User: How can a binder cover a surface where nonpolar side chains lie among both acidic and basic ones? That is the problem at this site on a DUF559 domain-containing protein from Sphingomonas.

The target: MPRVPPEMTRRARELRNHPTDAEIAIWHKVAYFRPRFTRQLVVERFIVDLACREVRLAVEFDGSQHIDSFRDATRTRRLEDLGWTVIRFWNSDVARNPDGVAETILASVVRLRRPTHPHPLPSREGS

The starting minibinder, 65 residues long: MTFEEKFQALIDKAEREGMAREEFFKGFYDRVLAAIAKGEMTEKEFRRYARRMYRVARRLGILPQ

Backbone model:
């Protein structure tokens, strides 16, 4: 059975209903891709901004240069322990180059579907 | 037909007649999936085709600015 608490499900729905500009821009470019992406996917206690479950790719959009790097590292480590590959983009980089960000996201899926490729190390993608 | 020829045909149709977002992206993705299944799509090739696909979609108004 899924172990998603009902409050997490409600919170994920609220986030899906109020996307940021970065989320809208990227969603328009990846929404019809296969394997399918999901916005605001609940993984344990985390809500991942954009995910491809089939390859366990987690994509996160960060809105501030003052993001707590310790919290990010802990979150990334836990998601990786659960088998996810995590990539991050600054919202400003999405605004500056939405096509390039979408390209990188989709290329990561293509890479992860190839059975002999190692998973990439987590990184924050920038322009 | 090669992937390149199939994709160019999709672009030509979209440029000539216009195309709904779903039809354009499904067309591109179906062709990509077929190429992957045959082992004929590298990450570098995908990036090149994706750049072209997004450029065309934005130029034709299929994707928002």
């Amino acid at each position: 059975m899924p172990r998603v608490p009902p409050e997490m499900t409600r919170r994920a729905r609220e986030l899906r209903n109020h996307p940021t500009d970065a989320e809208i821009a990227i969603w328009h470019k990846v929404a019809y891709f296969r394997p399918r992406f999901t916005r605001q996917l609940v993984v344990e206690r985390f809500i991942v901004d954009l995910a491809c479950r089939e390859v366990r790719l987690a994509v996160e959009f960060d809105g501030s240069q003052h993001i707590d790097s310790f919290r990010d590292a802990t979150r990334t480590r836990r998601l990786e322990d659960l088998g996810w590959t995590v990539i991050r983009f600054w919202n400003s980089d999405v605004a500056r180059n939405p096509d390039g960000v979408a390209e990188t996201i989709l290329a990561s899926v293509v890479r992860l579907r190839r059975p002999t490729h190692p998973h990439p190390l987590p990184s924050r993608e920038g322009s | 037909m090669t992937f390149e020829e199939k994709f160019q045909a999709l672009i030509d149709k979209a440029e000539r007649e216009g195309m709904a977002r779903e039809e354009f992206f499904k067309g591109f993705y179906d062709r990509v999936l077929a190429a992957i299944a045959k082992g004929e799509m590298t990450e570098k090739e995908f990036r090149r085709y994706a750049r072209r696909m997004y450029r065309v979609a934005r130029r034709l108004g299929i994707l928002p600015q």

Advisor: It has to repay the cost of stripping water from any charges it covers. Its second helix lies against target Tyr32, Phe33 and Arg34, and its third runs along the target helix bearing Asp99, Glu103 and Arg111. All structures and outcomes here are computed predictions, with no binding measured.

User: Does changing binder Phe25 to Met affect binding?

Advisor: It doesn't appear to in the prediction, so the start remains the running best. Phe25 rests against target Tyr32. Methionine keeps that contact and also reaches target Lys29, suggesting that a flexible nonpolar chain can stand in for the ring.

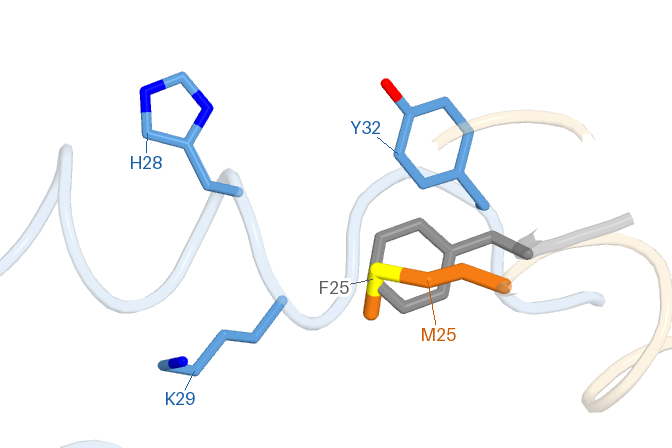
Binder Phe25 to Met, with the old side chain gray, the new one orange, and target His28, Lys29 and Tyr32 blue. Only one of the repeated predictions is pictured each time, with dashes for its possible hydrogen bonds; the description keeps to bonds found in a majority of the models.

User: How does the Arg47 to Trp variant compare with the running best?

Advisor: It is predicted to bind more weakly. Arg47 lies against target Glu103 and Ala107, forming a salt bridge with the glutamate. The variant has no reliable placement, perhaps because a neutral ring cannot replace that pairing.

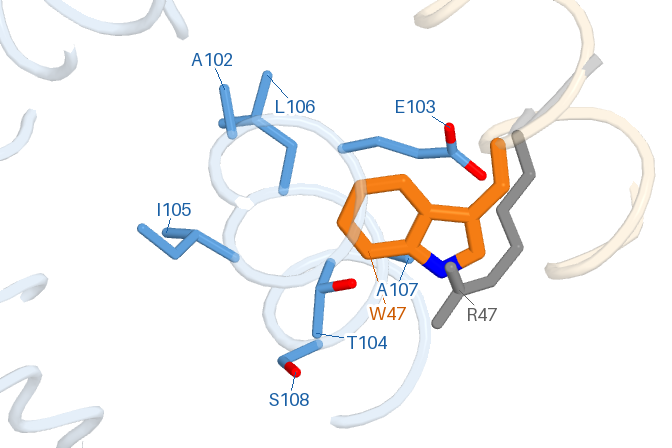
Arg47 to Trp, overlaid on the earlier pose near target Glu103, Leu106 and Ala107.

User: Does binding get worse or better with Glu22 to Val?

Advisor: Worse, the prediction suggests. Glu22 touches target Tyr32, and with valine the binding position becomes uncertain. That contact hardly explains the result, though valine is shorter and less suited to a helix.

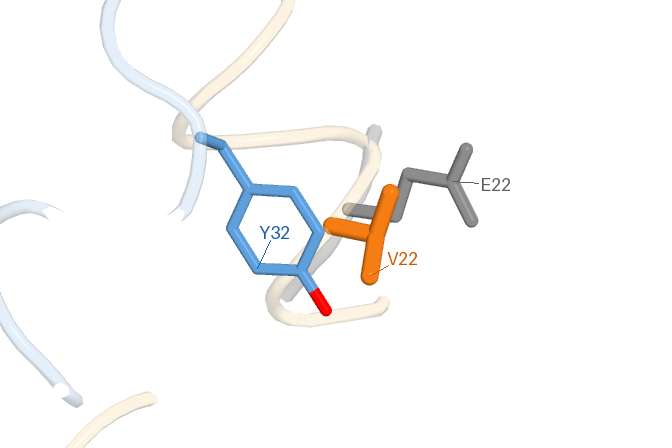
Glu22 to Val, overlaid on the earlier pose beside target Tyr32.

User: Estimate whether Arg58 to Leu improves, impairs or maintains binding.

Advisor: It likely impairs predicted binding. Arg58 pairs with target Asp99 while sitting near the positive target Lys29. Leucine removes both attraction and repulsion and leaves the docking uncertain, so the attraction probably matters more.

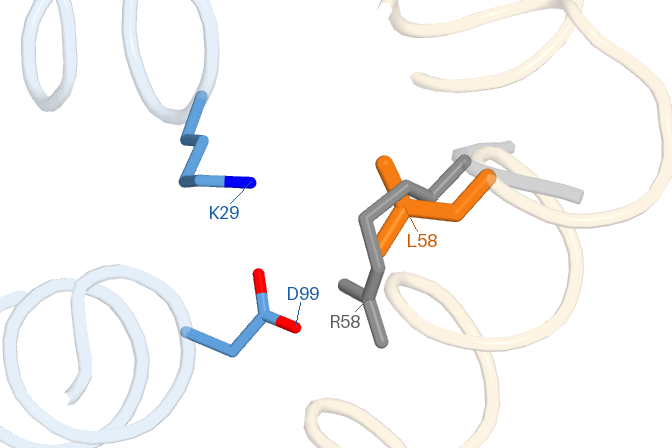
Arg58 to Leu beside target Lys29 and Asp99.

User: What would you expect from Tyr29 to Met together with Tyr54 to Glu?

Advisor: I would expect weaker binding. Both tyrosines hydrogen-bond to the backbone of target Lys29. Binder Tyr29 also meets target Tyr32 and Phe33, while binder Tyr54 covers target Lys29, Asp99 and Ala102. No dependable complex emerges without the rings, and neither change can be blamed alone.

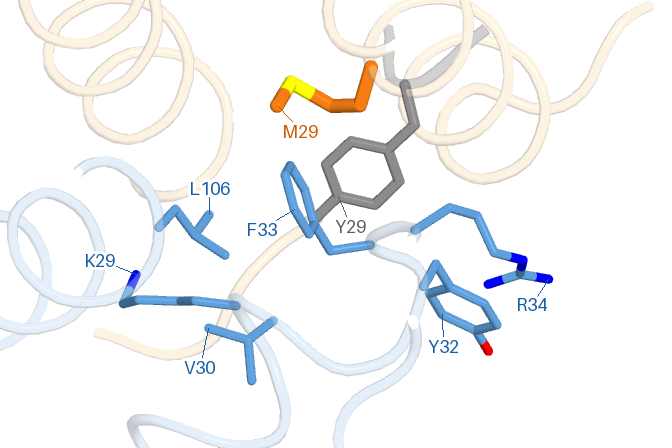
Tyr29 to Met, overlaid on the earlier pose near target Lys29, Tyr32 and Phe33.

User: What is your verdict on Glu43 to Arg?

Advisor: Unfavorable; predicted binding goes down. Glu43 touches target Ala107 and forms a salt bridge with target Arg111. Reversing its charge would put two positive groups together, which may explain why the variant finds no clear position.

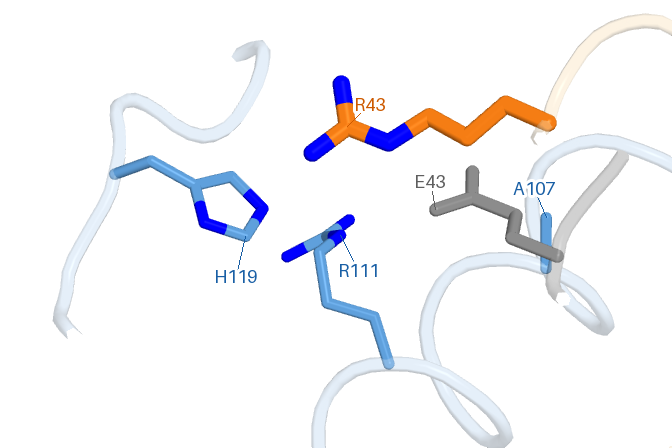
Glu43 to Arg near target Ala107 and Arg111.

User: Does Tyr54 to Ile affect binding?

Advisor: It seems to: modelled binding weakens, and the placement becomes doubtful. Isoleucine cannot make tyrosine's hydrogen bond, and its short, branched chain probably cannot span target Lys29, Asp99 and Ala102 as the ring does.

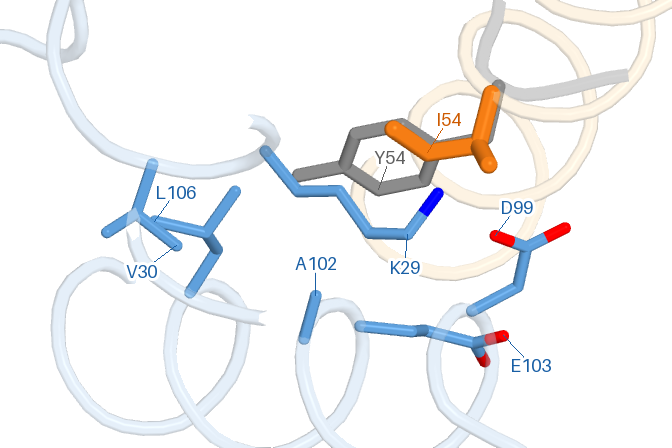
Tyr54 to Ile, overlaid on the earlier pose near target Lys29, Asp99 and Ala102.

User: How does Leu33 to Asp compare with the running best?

Advisor: It is expected to bind more weakly. Binder Leu33 leans against target Arg34. Aspartate could in principle pair with that arginine, yet no convincing arrangement appears, suggesting that nonpolar contact is more useful here.

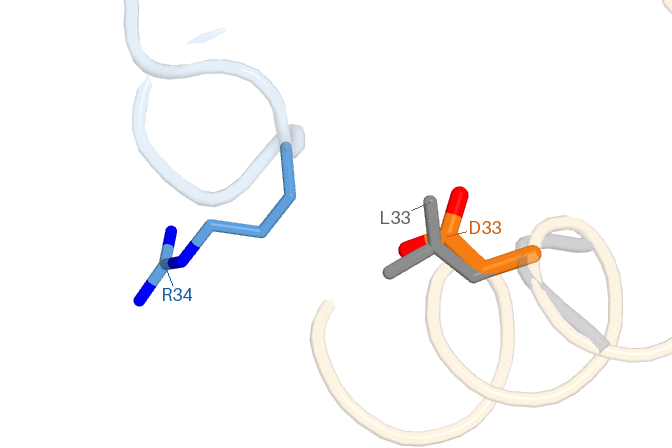
Leu33 to Asp, overlaid on the earlier pose beside target Arg34.

User: Is binding worse or better with Glu43 to Arg plus Arg58 to Val?

Advisor: Most likely worse, by the prediction. The changes remove the partners of target Arg111 and Asp99, and the docking is unresolved. This agrees with the earlier single changes at these positions.

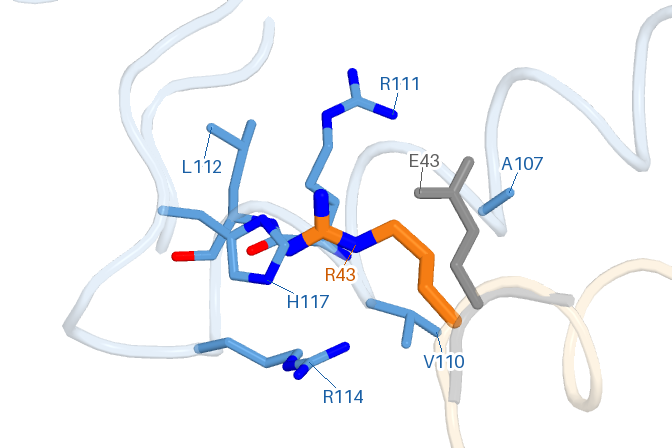
Glu43 to Arg, overlaid on the earlier pose near target Ala107, Val110 and Arg111.

User: Estimate the effect of Leu33 to Phe with Arg47 to Gln.

Advisor: The pair likely impairs modelled binding. The original residues meet target Arg34 and Glu103 respectively, but their replacements cannot be placed reliably. Losing the salt bridge to Glu103 is a plausible cause, though neither change is isolated.

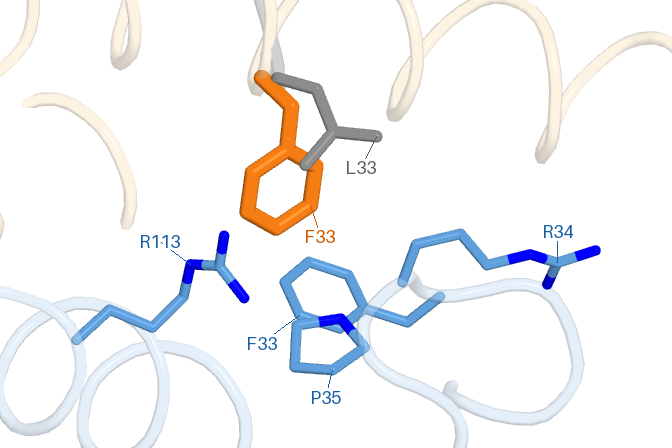
Binder Leu33 to Phe, overlaid on the earlier pose near target Phe33, Arg34 and Arg113.

User: What would Arg47 to Asn with Arg58 to Phe do to binding?

Advisor: Probably weaken it, as computed. Neither neutral replacement can keep the salt bridges to target Glu103 and Asp99, which may be why the binder has no well-defined seat.

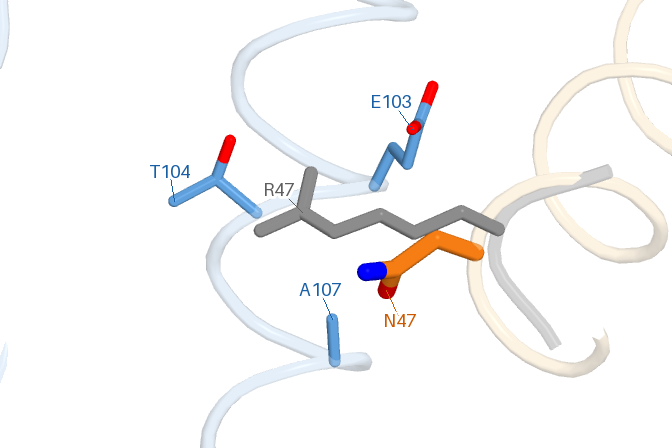
Arg47 to Asn, overlaid on the earlier pose near target Glu103, Thr104 and Ala107.

User: What verdict would you give Phe25 to Glu with Leu33 to Asp?

Advisor: Unfavorable; computed binding falls, and the start is still the running best. Acids replace the nonpolar groups against target Tyr32 and Arg34, leaving the complex uncertain. The aspartate is harmful alone, so the glutamate's share is unknown.

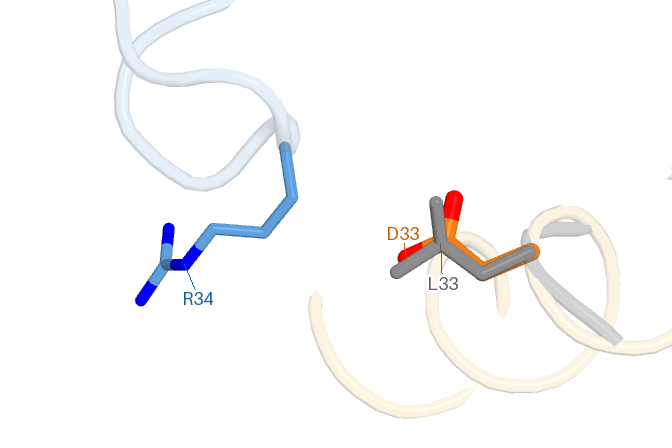
Leu33 to Asp, superimposed on the earlier pose next to target Arg34.

User: Does Ala50 to Leu affect binding?

Advisor: It seems to: predicted binding improves greatly, making this the running best. Alanine has no steady contact with the target, whereas leucine reaches target Glu103 and Leu106, probably filling a gap and burying nonpolar surface. Elsewhere, binder Arg21 gains contact with target His28 and binder Leu33 with target Phe33, while binder Glu43 leaves target Ala107.

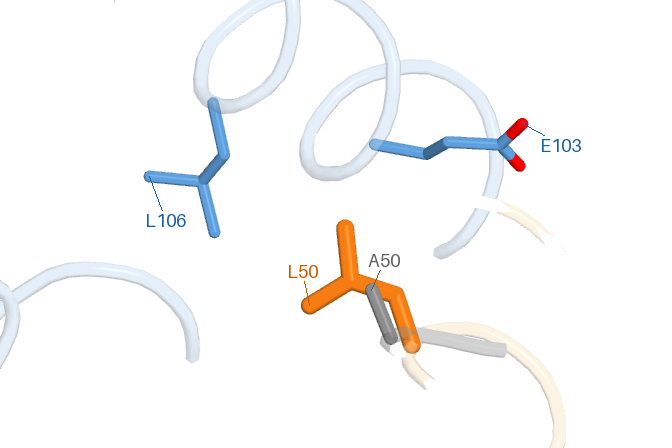
Ala50 to Leu beside target Glu103 and Leu106.

User: With Leu50 carried forward, how does Arg21 to Glu compare?

Advisor: It is predicted to bind much like the running best, so the change is not kept. Arginine rests against target His28, while glutamate hydrogen-bonds to it and touches target Tyr32. Either charge seems acceptable here.

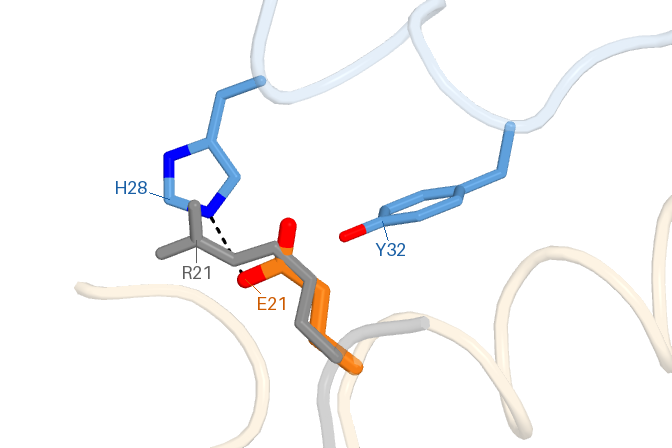
Arg21 to Glu beside target His28 and Tyr32.

User: Is binding worse or better with Phe25 to Tyr and Leu33 to Ile?

Advisor: Most likely neither in the prediction, so the running best stands. Tyr25 keeps the contacts with target Lys29 and Tyr32 but loses His28, and Ile33 meets target Phe33 and Arg34 as leucine does. Binder Tyr54 also loses its hydrogen bond, hinting that this bond is dispensable.

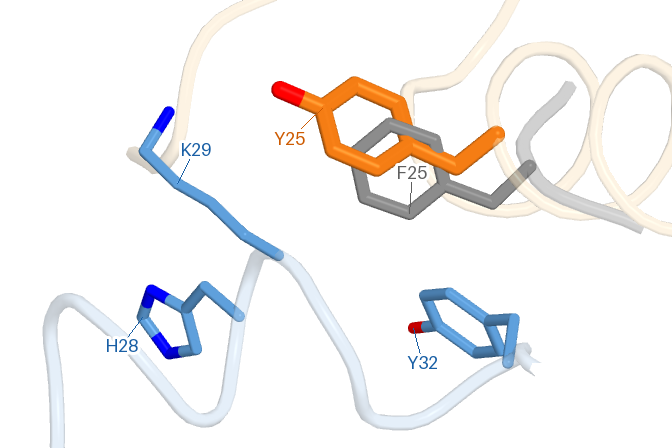
Phe25 to Tyr beside target His28, Lys29 and Tyr32.

User: Estimate the effect of Leu33 to Phe with Tyr54 to Phe.

Advisor: The pair likely improves predicted binding, and both changes join the running best. Phe54 gives up the hydrogen bond but still covers target Lys29, Asp99 and Ala102. Binder Phe33 stays against target Arg34 but loses target Phe33, which binder Phe46 now touches. The rings may fit better overall, though neither change earns the credit alone.

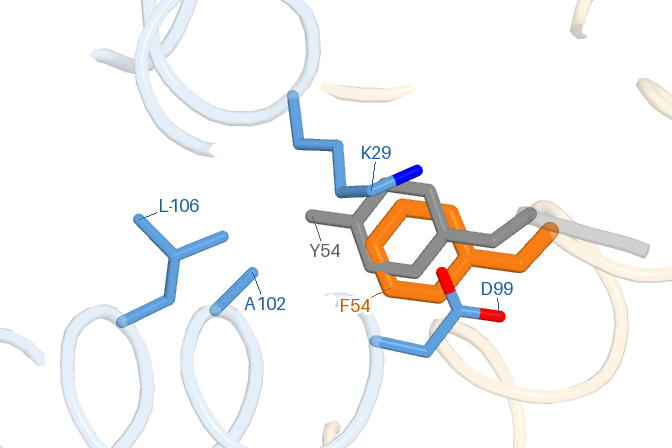
Tyr54 to Phe near target Lys29, Asp99, Ala102 and Leu106.

User: What would you expect from binder Phe33 to Glu with Phe54 to Arg?

Advisor: I would expect far weaker binding, so both phenylalanines stay. Glu33 trades contact with target Arg34 for a salt bridge to target Arg113. Arg54 pairs with target Asp99 and hydrogen-bonds to its backbone, but leaves target Lys29 and Ala102. The binder shifts, and the new charge pairs apparently cannot repay the lost packing.

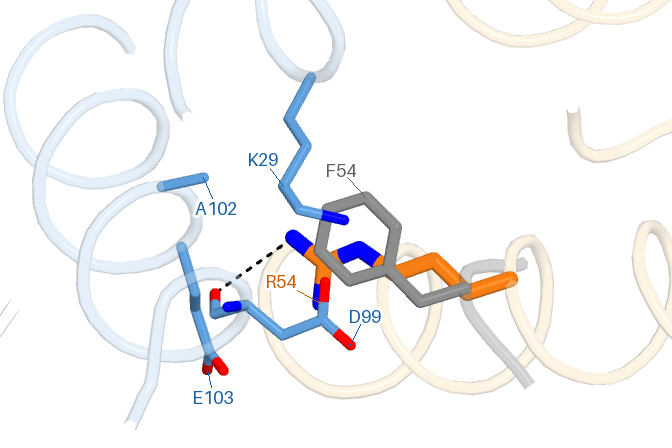
Phe54 to Arg near target Lys29, Asp99, Ala102 and Glu103.

User: Which design is best overall?

Advisor: The one combining Ala50 to Leu, Leu33 to Phe and Tyr54 to Phe. It is predicted to bind far better than the start, with a confidently modelled interface.

Its sequence: MTFEEKFQALIDKAEREGMAREEFFKGFYDRVFAAIAKGEMTEKEFRRYLRRMFRVARRLGILPQ

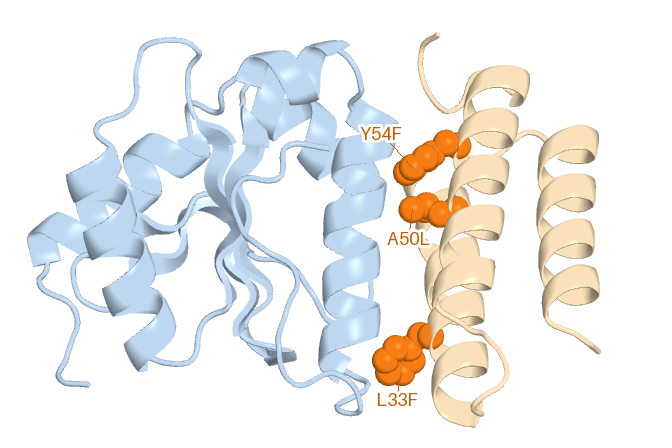
The final complex, with the target pale blue, the binder pale orange and side chains that differ from the start as orange spheres.

User: What does this target want from a binder?

Advisor: The predictions favor a nonpolar center flanked by matched charges. Binder Leu50, the clearest single gain, joins binder Tyr29 and Phe46 around target Leu106. Binder position 54 favors an aromatic ring, with no need for a hydroxyl, and position 33 a sizeable nonpolar group. Around these, binder Glu43 pairs with target Arg111, binder Arg47 and Arg51 with target Glu103, and binder Arg58 with target Asp99.

Binder positions 21 and 25 allow some variety. The predictions argue against removing or reversing the charges at binder positions 43, 47 and 58, putting valine at 22, or trading the packing at 33 and 54 for charged groups, even when an opposite charge lies within reach.